# Designing a minibinder against a DUF721 domain

A glycine in the middle of a helix is the most distinctive residue of this site. Having no side chain, it leaves an open patch of surface, with small alanines on one side and long arginines on the other. The target is a DUF721 domain-containing protein from a Candidatus Saccharibacteria bacterium. Nothing here was measured in a laboratory, and both structures and outcomes are computed predictions.

Target sequence: MNELSDLLKQRTPQEPPQVAALKAYVKEKYNQAIQVQTNRTHYTIVVPGAALAGRLRTESAQITEHCSLDKKLVIRIGY

Starting 69-residue minibinder: GNSSARIAQIIELISHLRFNIKDLRKKFKEFIEKLKEGDYEDAEDTLEEIINIYEFNREAIKEIIELLQ

Backbone model:
């Protein structure tokens, strides 16, 4: 029985659902793991290569709706 | 590799460059309007978006060059 471990998980900050949805969207559609950064005004997703970044920029409205984003979406290229 | 796939990727990257050029025009317009309204924090955010689009275009051109080699 691991009740202490469960209590510690409850006290640890959990990933916001919007961040989880962004990671799932890109993994499901493009089979790509991404990093997601957040600040007061936007979500930033970091993706490898300009081709994928361009596709995601083109899809930004769909992503915002699908993931229920409450901030602007910014795409950056990073490795 | 497969030259047909490489050509297709180059064409896609060019389409992204064209899309980004249109977006840049829109972002510069937004930046100027925010300056006129005195919304300097929002203007700075728009300028950072503009910088990000330039960096994206630079990476797209580098990838095109690599695909031509």
């Amino acid at each position: 029985m691991n009740e202490l471990s469960d209590l510690l998980k409850q006290r640890t900050p959990q990933e916001p659902p919007q961040v989880a949805a962004l990671k799932a969207y890109v993994k499901e559609k493009y089979n790509q793991a991404i990093q997601v950064q957040t600040n007061r005004t936007h979500y930033t997703i970091v993706v490898p290569g300009a081709a994928l970044a361009g596709r995601l920029r083109t899809e930004s409205a769909q992503i915002t709706e699908h993931c229920s984003l409450d901030k602007k979406l910014v795409i950056r290229i990073g490795y | 590799g497969n030259s047909s796939a490489r050509i297709a990727q180059i064409i896609e990257l060019i389409s992204h460059l064209r899309f980004n050029i249109k977006d840049l025009r829109k972002k510069f317009k937004e930046f100027i309007e925010k300056l006129k309204e005195g919304d300097y924090e929002d203007a700075e955010d728009t300028l950072e978006e503009i910088i990000n689009i330039y960096e994206f275009n630079r990476e797209a051109i580098k990838e095109i060059i690599e695909l031509l080699q």

The binder met the target with two helices. On the first, Leu13 lay against target Ala50 and Ala51, and His16 against Ala51, Gly54 and Arg55. Binder Glu12 and Asp23 formed salt bridges with target Arg55 and Arg57, respectively.

On the second helix, Phe56 covered target Ala50, Ala53, Gly54 and Ile77, while Glu63 hydrogen-bonded to the Ala50 backbone. Binder Glu49 and Asn52 reached a target strand at Lys72 and Ile75. Each round began from the best design so far, and all replacements were in the binder.

## Round 1: Glu12→Gln + Leu13→Asn + Glu41→Asp

These replacements were predicted to weaken binding greatly, and the starting design stayed. No reliable complex emerged, so only the old contacts offered clues. Neutral glutamine could not reproduce the salt bridge to target Arg55, and polar asparagine was probably a poor partner for the methyl groups of Ala50 and Ala51. Binder Glu41 had only grazed target Arg40.

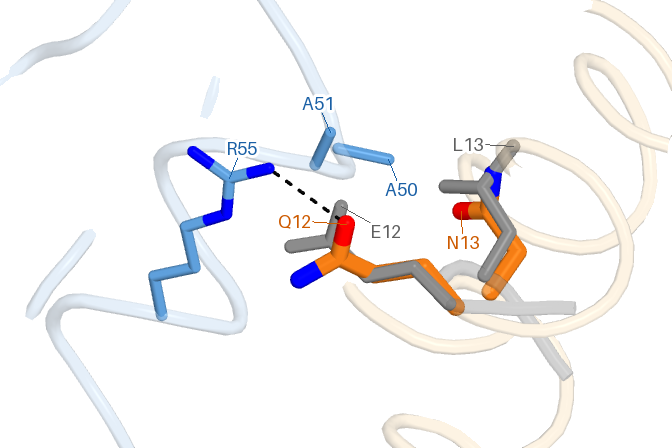
Glu12→Gln and Leu13→Asn beside target Ala50, Ala51 and Arg55, with old side chains gray, new ones orange and target residues blue. These views use one predicted model apiece and draw its polar contacts as dashes; the description keeps to bonds found in a majority of the models.

## Round 2: His16→Phe + Phe19→Lys

The modelled interface improved with this pair, and both were carried forward. Phe16 gave up histidine's hydrogen bond to the target Ala51 backbone but still covered Ala51, Gly54 and Arg55. A larger nonpolar ring plausibly suited that open patch. Position 19 remained marginal, brushing target Thr58 instead of Arg57.

Elsewhere, binder Glu59 gained a hydrogen bond to target Tyr79 and Glu63 one to the Ala51 backbone, while binder Ile53 left Arg57. Neither replacement could be credited alone.

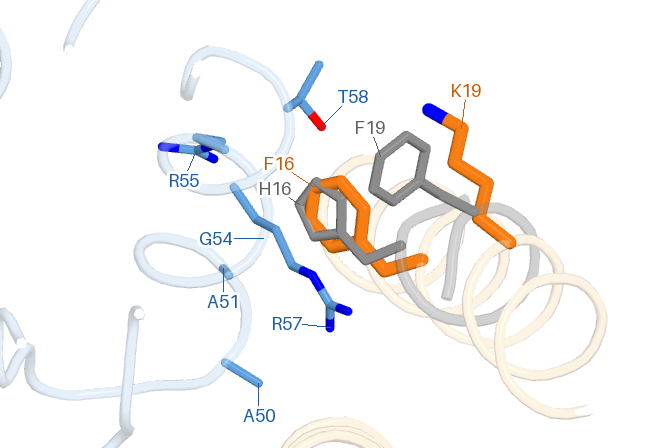
His16→Phe and Phe19→Lys with target Ala50, Ala51, Gly54, Arg55, Arg57 and Thr58.

## Round 3: Ala5→Arg + Glu48→Ile + Ile65→Lys

This combination was expected to hurt and was dropped. None of these positions held a steady target contact before or after, although binder Asn52 lost its hydrogen bond to the target Ile75 backbone. The contacts did not explain how that came about.

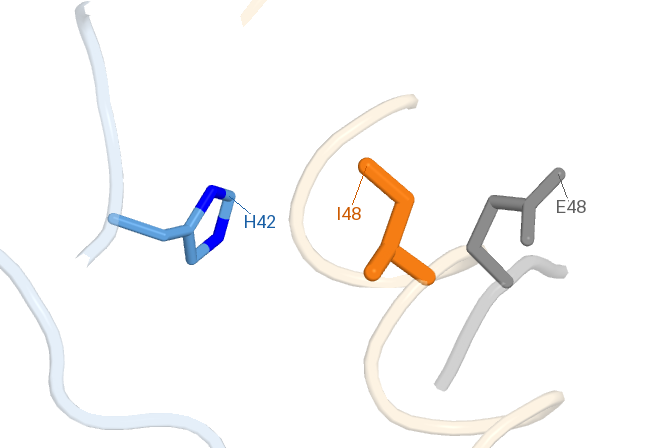
Glu48→Ile with target His42.

## Round 4: Asn20→Ala + Ile32→Arg + Glu59→His

These changes were predicted to strengthen binding and became part of the best design so far. His59 rested on target Ile77 as the glutamate had, but without the hydrogen bond to Tyr79. Binder Glu63 also lost its bond to Ala51. Position 20 still only skimmed target Arg57, and position 32 made no lasting contact.

No new interaction accounted for the gain. Alanine favors helices more than asparagine does, so a steadier first helix was one possibility.

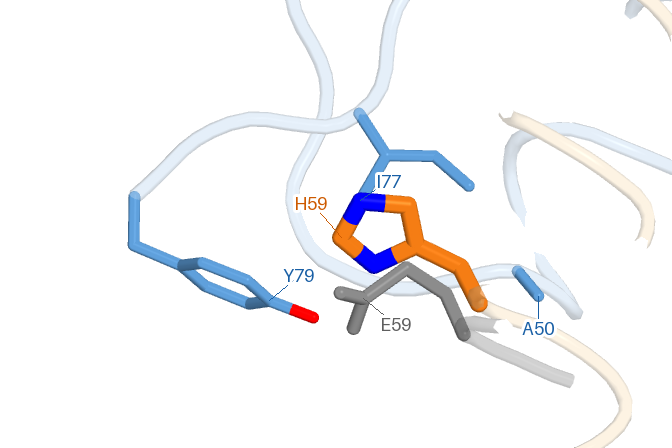
Glu59→His with target Ala50, Ile77 and Tyr79.

## Round 5: Glu12→Gln + Glu41→Lys + Asp45→Ser

The modelled interface deteriorated sharply, leaving no dependable pose, and the set was discarded. As in round 1, the acid paired with target Arg55 was removed. Binder Glu41 had made no steady contact and Asp45 had only brushed target Thr41, but replacing them also made the binder more positive, which may have mattered at an arginine-rich site.

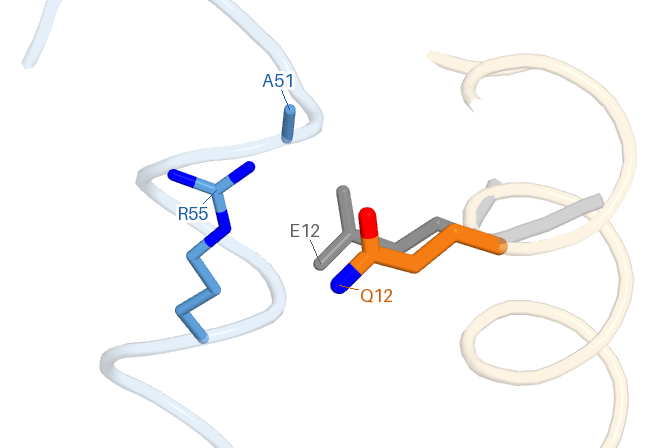
Glu12→Gln, laid onto the earlier design's pose, with target Ala51 and Arg55.

## Round 6: Leu13→Met + Ala20→Tyr + Asp45→Leu

This trio was expected to hurt considerably and was not kept. Met13 retained target Ala51 but lost Ala50, and Leu45 found no steady partner. Tyr20 settled against target Arg57, while binder Asp23 lost its salt bridge to that same arginine, perhaps because the ring crowded it. Binder Phe56 regained contact with target Ile77, but the added packing apparently did not repay the losses.

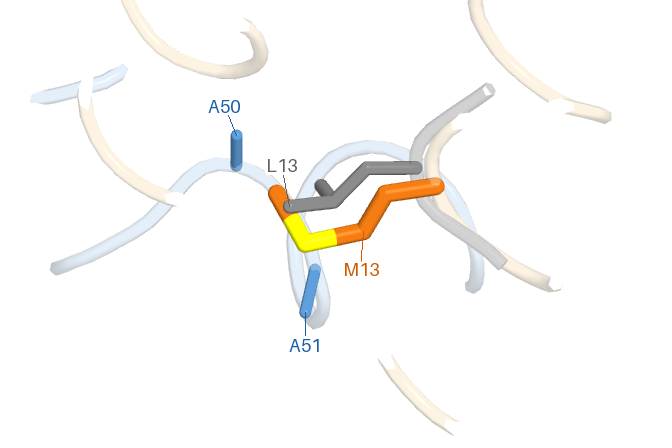
Leu13→Met with target Ala50 and Ala51.

## Round 7: Asp23→Glu + Glu63→Phe

A large weakening of binding was predicted for this pair, which could not be placed with confidence and was set aside. Glu23 kept the charge that had paired with target Arg57 but lengthened its reach.

Binder Glu63 had nestled against target Gly49 and Ala50 and bonded to the Ala50 backbone. The first turn of a helix exposes backbone NH groups that suit a carboxylate, and a phenylalanine side chain could not cap them in that way.

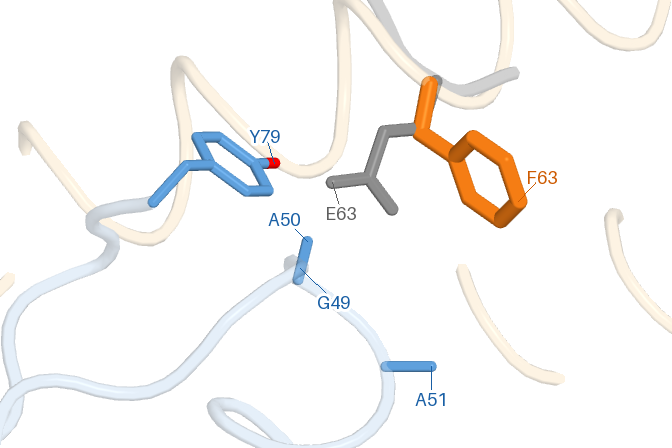
Glu63→Phe, laid onto the earlier design's pose, with target Gly49, Ala50, Ala51 and Tyr79.

## Round 8: Glu12→Leu + Leu13→Tyr + Phe16→Leu

With these replacements the modelled interface deteriorated badly, and none was retained. The complex was too uncertain to show new contacts. Leu12 had no charge for target Arg55, Tyr13 may have been too bulky against Ala50 and Ala51, and Leu16 offered no flat ring to lay over Gly54.

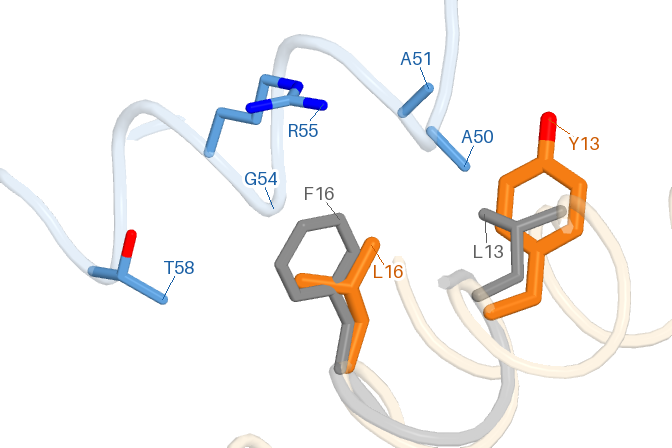
Phe16→Leu and Leu13→Tyr with target Ala50, Ala51, Gly54, Arg55 and Thr58.

## Round 9: Leu13→Met + Glu41→Asn + Glu63→Tyr

These were expected to hurt severely, and the round 4 design remained. No credible pose was found. Binder Leu13 and Glu63 had both touched target Ala50, so changing them together probably disturbed the hold on the start of that helix. Tyrosine could form hydrogen bonds but lacked glutamate's charge. Position 41 had no steady contact to lose.

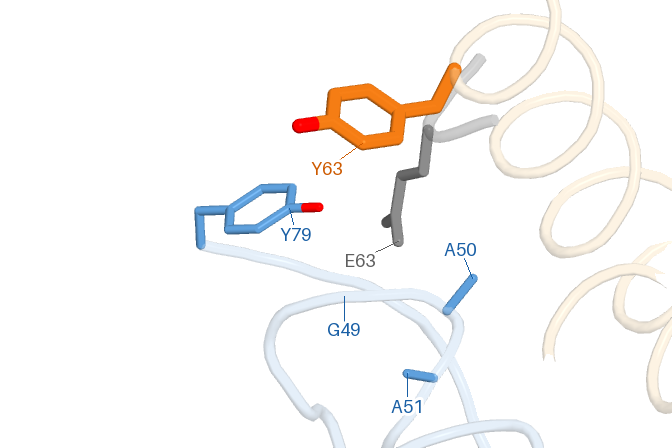
Glu63→Tyr, laid onto the earlier design's pose, with target Gly49, Ala50, Ala51 and Tyr79.

## Round 10: Phe16→Thr + Asp23→Tyr + Phe56→Met

Predicted binding weakened greatly, with no trustworthy complex, and the variant was abandoned. Binder Phe56 had been covering target Ala50, Ala53, Gly54 and Arg57, so both rings over the glycine were removed at once. Tyr23 also lacked the charge for a salt bridge to Arg57. Any of these losses could have contributed.

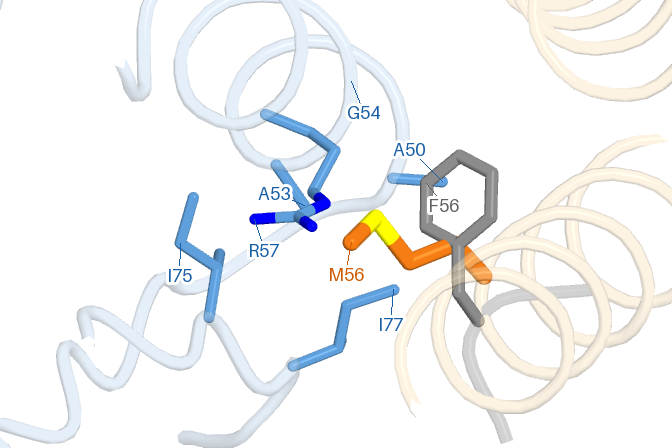
Phe56→Met with target Ala50, Ala53, Gly54, Arg57, Ile75 and Ile77.

## Round 11: Phe16→Leu + Phe56→Met + Glu63→Lys

The modelled interface deteriorated steeply here too, and the binder's placement became uncertain, so nothing was kept. Leucine and methionine were still hydrophobic but may have lacked the shape to cover target Gly54. Lys63 put a positive charge where an acid had met the Ala50 backbone, an unfavorable match for the start of a helix.

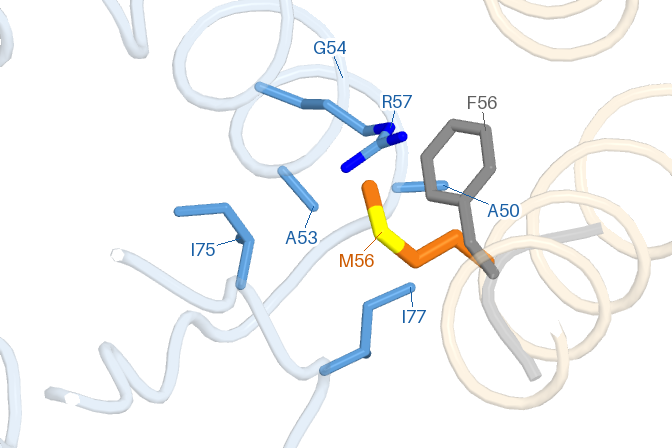
Phe56→Met near target Ala50, Ala53, Gly54, Arg57, Ile75 and Ile77.

## Round 12: Gln9→Val + Lys19→Thr + Phe56→Met

This set was expected to hurt a great deal and was rejected. Met56 touched target Ala53 and Ile77 but no longer covered Ala50, Gly54 or Arg57, although binder Ile53 returned to Arg57. Positions 9 and 19 lost only glancing contacts with target Ala51 and Thr58. That made the missing ring the likeliest cause, though it was not tested alone.

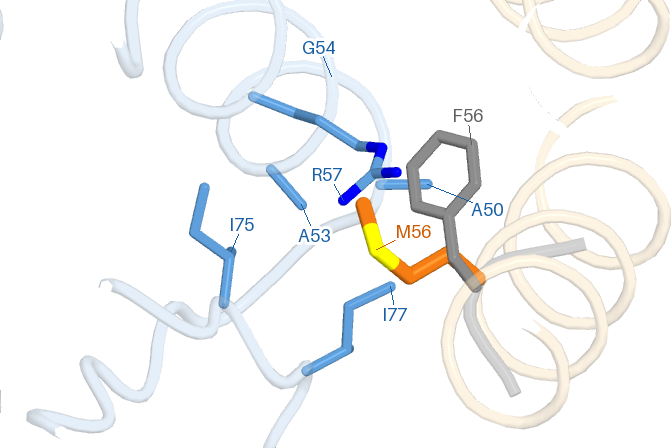
Phe56→Met shown with target Ala50, Ala53, Gly54, Arg57, Ile75 and Ile77.

## Round 13: Phe16→Asn + Phe56→Ile

The pair was predicted to weaken binding and was not adopted. Asn16 hydrogen-bonded to the target Ala51 backbone and touched Gly54, but gave up the packing against Ala51 and Arg55. Ile56 reached only target Ile77. The hydrogen bond, like that of the original histidine, may explain why this setback was milder than the other losses of these rings.

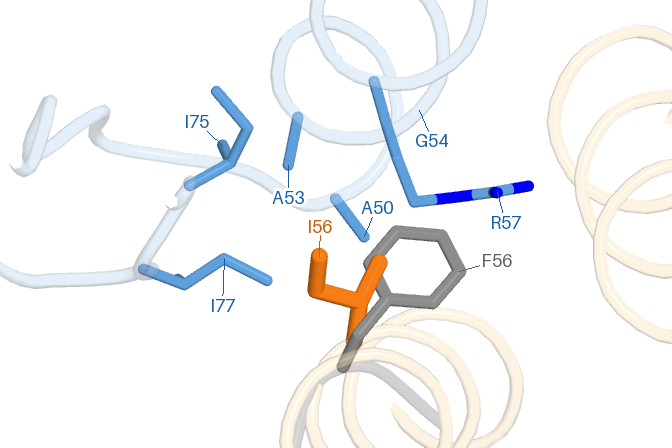
Phe56→Ile with target Ala50, Ala53, Gly54, Arg57, Ile75 and Ile77.

## Round 14: Lys19→Pro + Glu49→Arg + Glu63→Ile

These replacements were expected to hurt heavily, gave no convincing pose and were discarded. Proline risked kinking the first helix where lysine had skimmed target Thr58. Arg49 put a like charge in place of the salt bridge partner of target Lys72, and the Ile63 side chain could not bond to the Ala50 backbone.

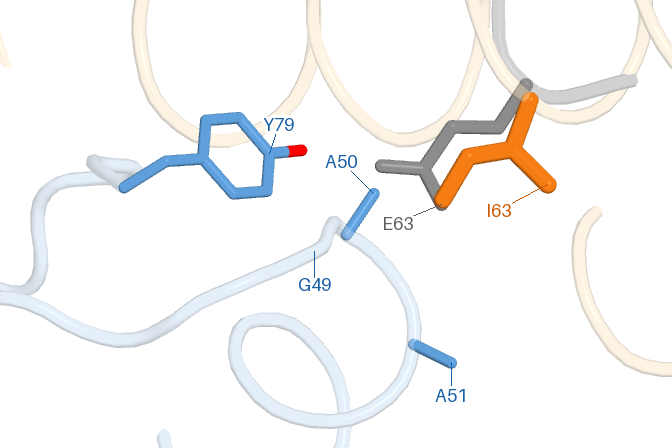
Glu63→Ile, laid onto the earlier design's pose, with target Gly49, Ala50, Ala51 and Tyr79.

## Round 15: Glu33→Arg + Glu48→Ile + Asn52→Ala

The modelled interface improved, and this became the best design so far. Ile48 packed against target His42, which the glutamate had only grazed. Ala52 surrendered asparagine's hydrogen bonds to target Arg57 and the Ile75 backbone, keeping light contact with Val74 and Ile75. Arg33 had no steady partner.

Binder Asp45 gained a salt bridge to target Arg40 and a hydrogen bond to Thr41, although binder Lys27 came near the like charge of target Lys72. Since Ile48 had not engaged the target in round 3, the smaller residue at 52 may have let this end of the helix settle closer.

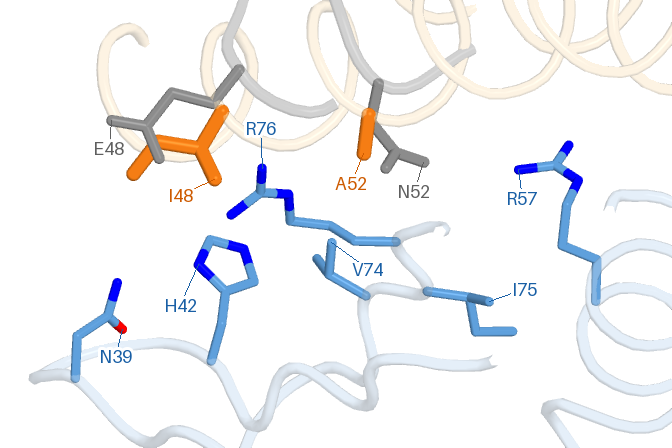
Asn52→Ala and Glu48→Ile with target Asn39, His42, Arg57, Val74, Ile75 and Arg76.

## Round 16: Ala20→Asn + Ala52→Asn + Ile61→Thr

Binding was predicted to weaken substantially, so the round 15 design stood. Asn52 recovered the hydrogen bond to the target Ile75 backbone and pressed against Val74, and binder Phe56 picked up Ile77. However, binder Ile48 and Glu49 both lost their contacts with target His42.

This fitted the idea that asparagine at 52 kept the helix away from His42. Still, Asn20 (which only brushed target Arg57) and Thr61 (which had no steady contact) could also have made the binder's helices less stable.

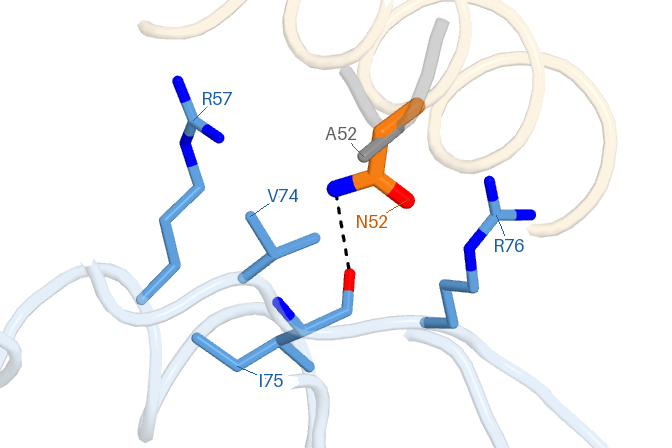
Ala52→Asn with target Arg57, Val74, Ile75 and Arg76.

## The resulting design

The overall best came from round 15 and carried the replacements of rounds 2, 4 and 15. Its modelled interface was confidently predicted and greatly improved over the start.

Final sequence: GNSSARIAQIIELISFLRKAIKDLRKKFKEFRRKLKEGDYEDAEDTLIEIIAIYEFNRHAIKEIIELLQ

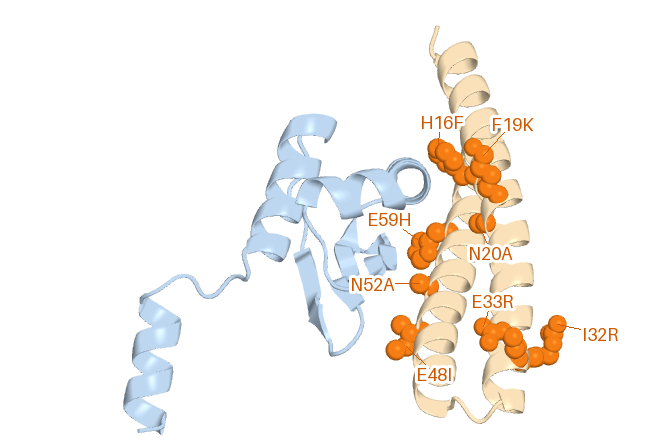
The whole final complex, with the target pale blue, the binder pale orange and side chains that differ from the start as orange spheres.

## What this target wants from a binder

The predictions favored aromatic rings at binder positions 16 and 56 over target Gly54 and its neighboring alanines, with Leu13 against Ala50 and Ala51. Acids surrounded that core: binder Glu12 for target Arg55, Asp23 for Arg57, and Glu63 for the Ala50 backbone.

Along the target's strands and adjoining loop, the favored design paired binder Glu41 and Asp45 with Arg40, Glu49 with Lys72 and His42, and Glu55 with Arg76. It placed nonpolar Ile48 on target His42, a small alanine at binder position 52, and His59 against target Ile77.

The predictions argued against removing either ring, neutralizing or reversing the acids at 12, 23, 49 and 63, replacing Leu13, or adding bulk at 20. They also did not reward every hydrogen bond, since each gain came with the loss of at least one. Because replacements were always made in groups, these preferences remained inferences about individual positions.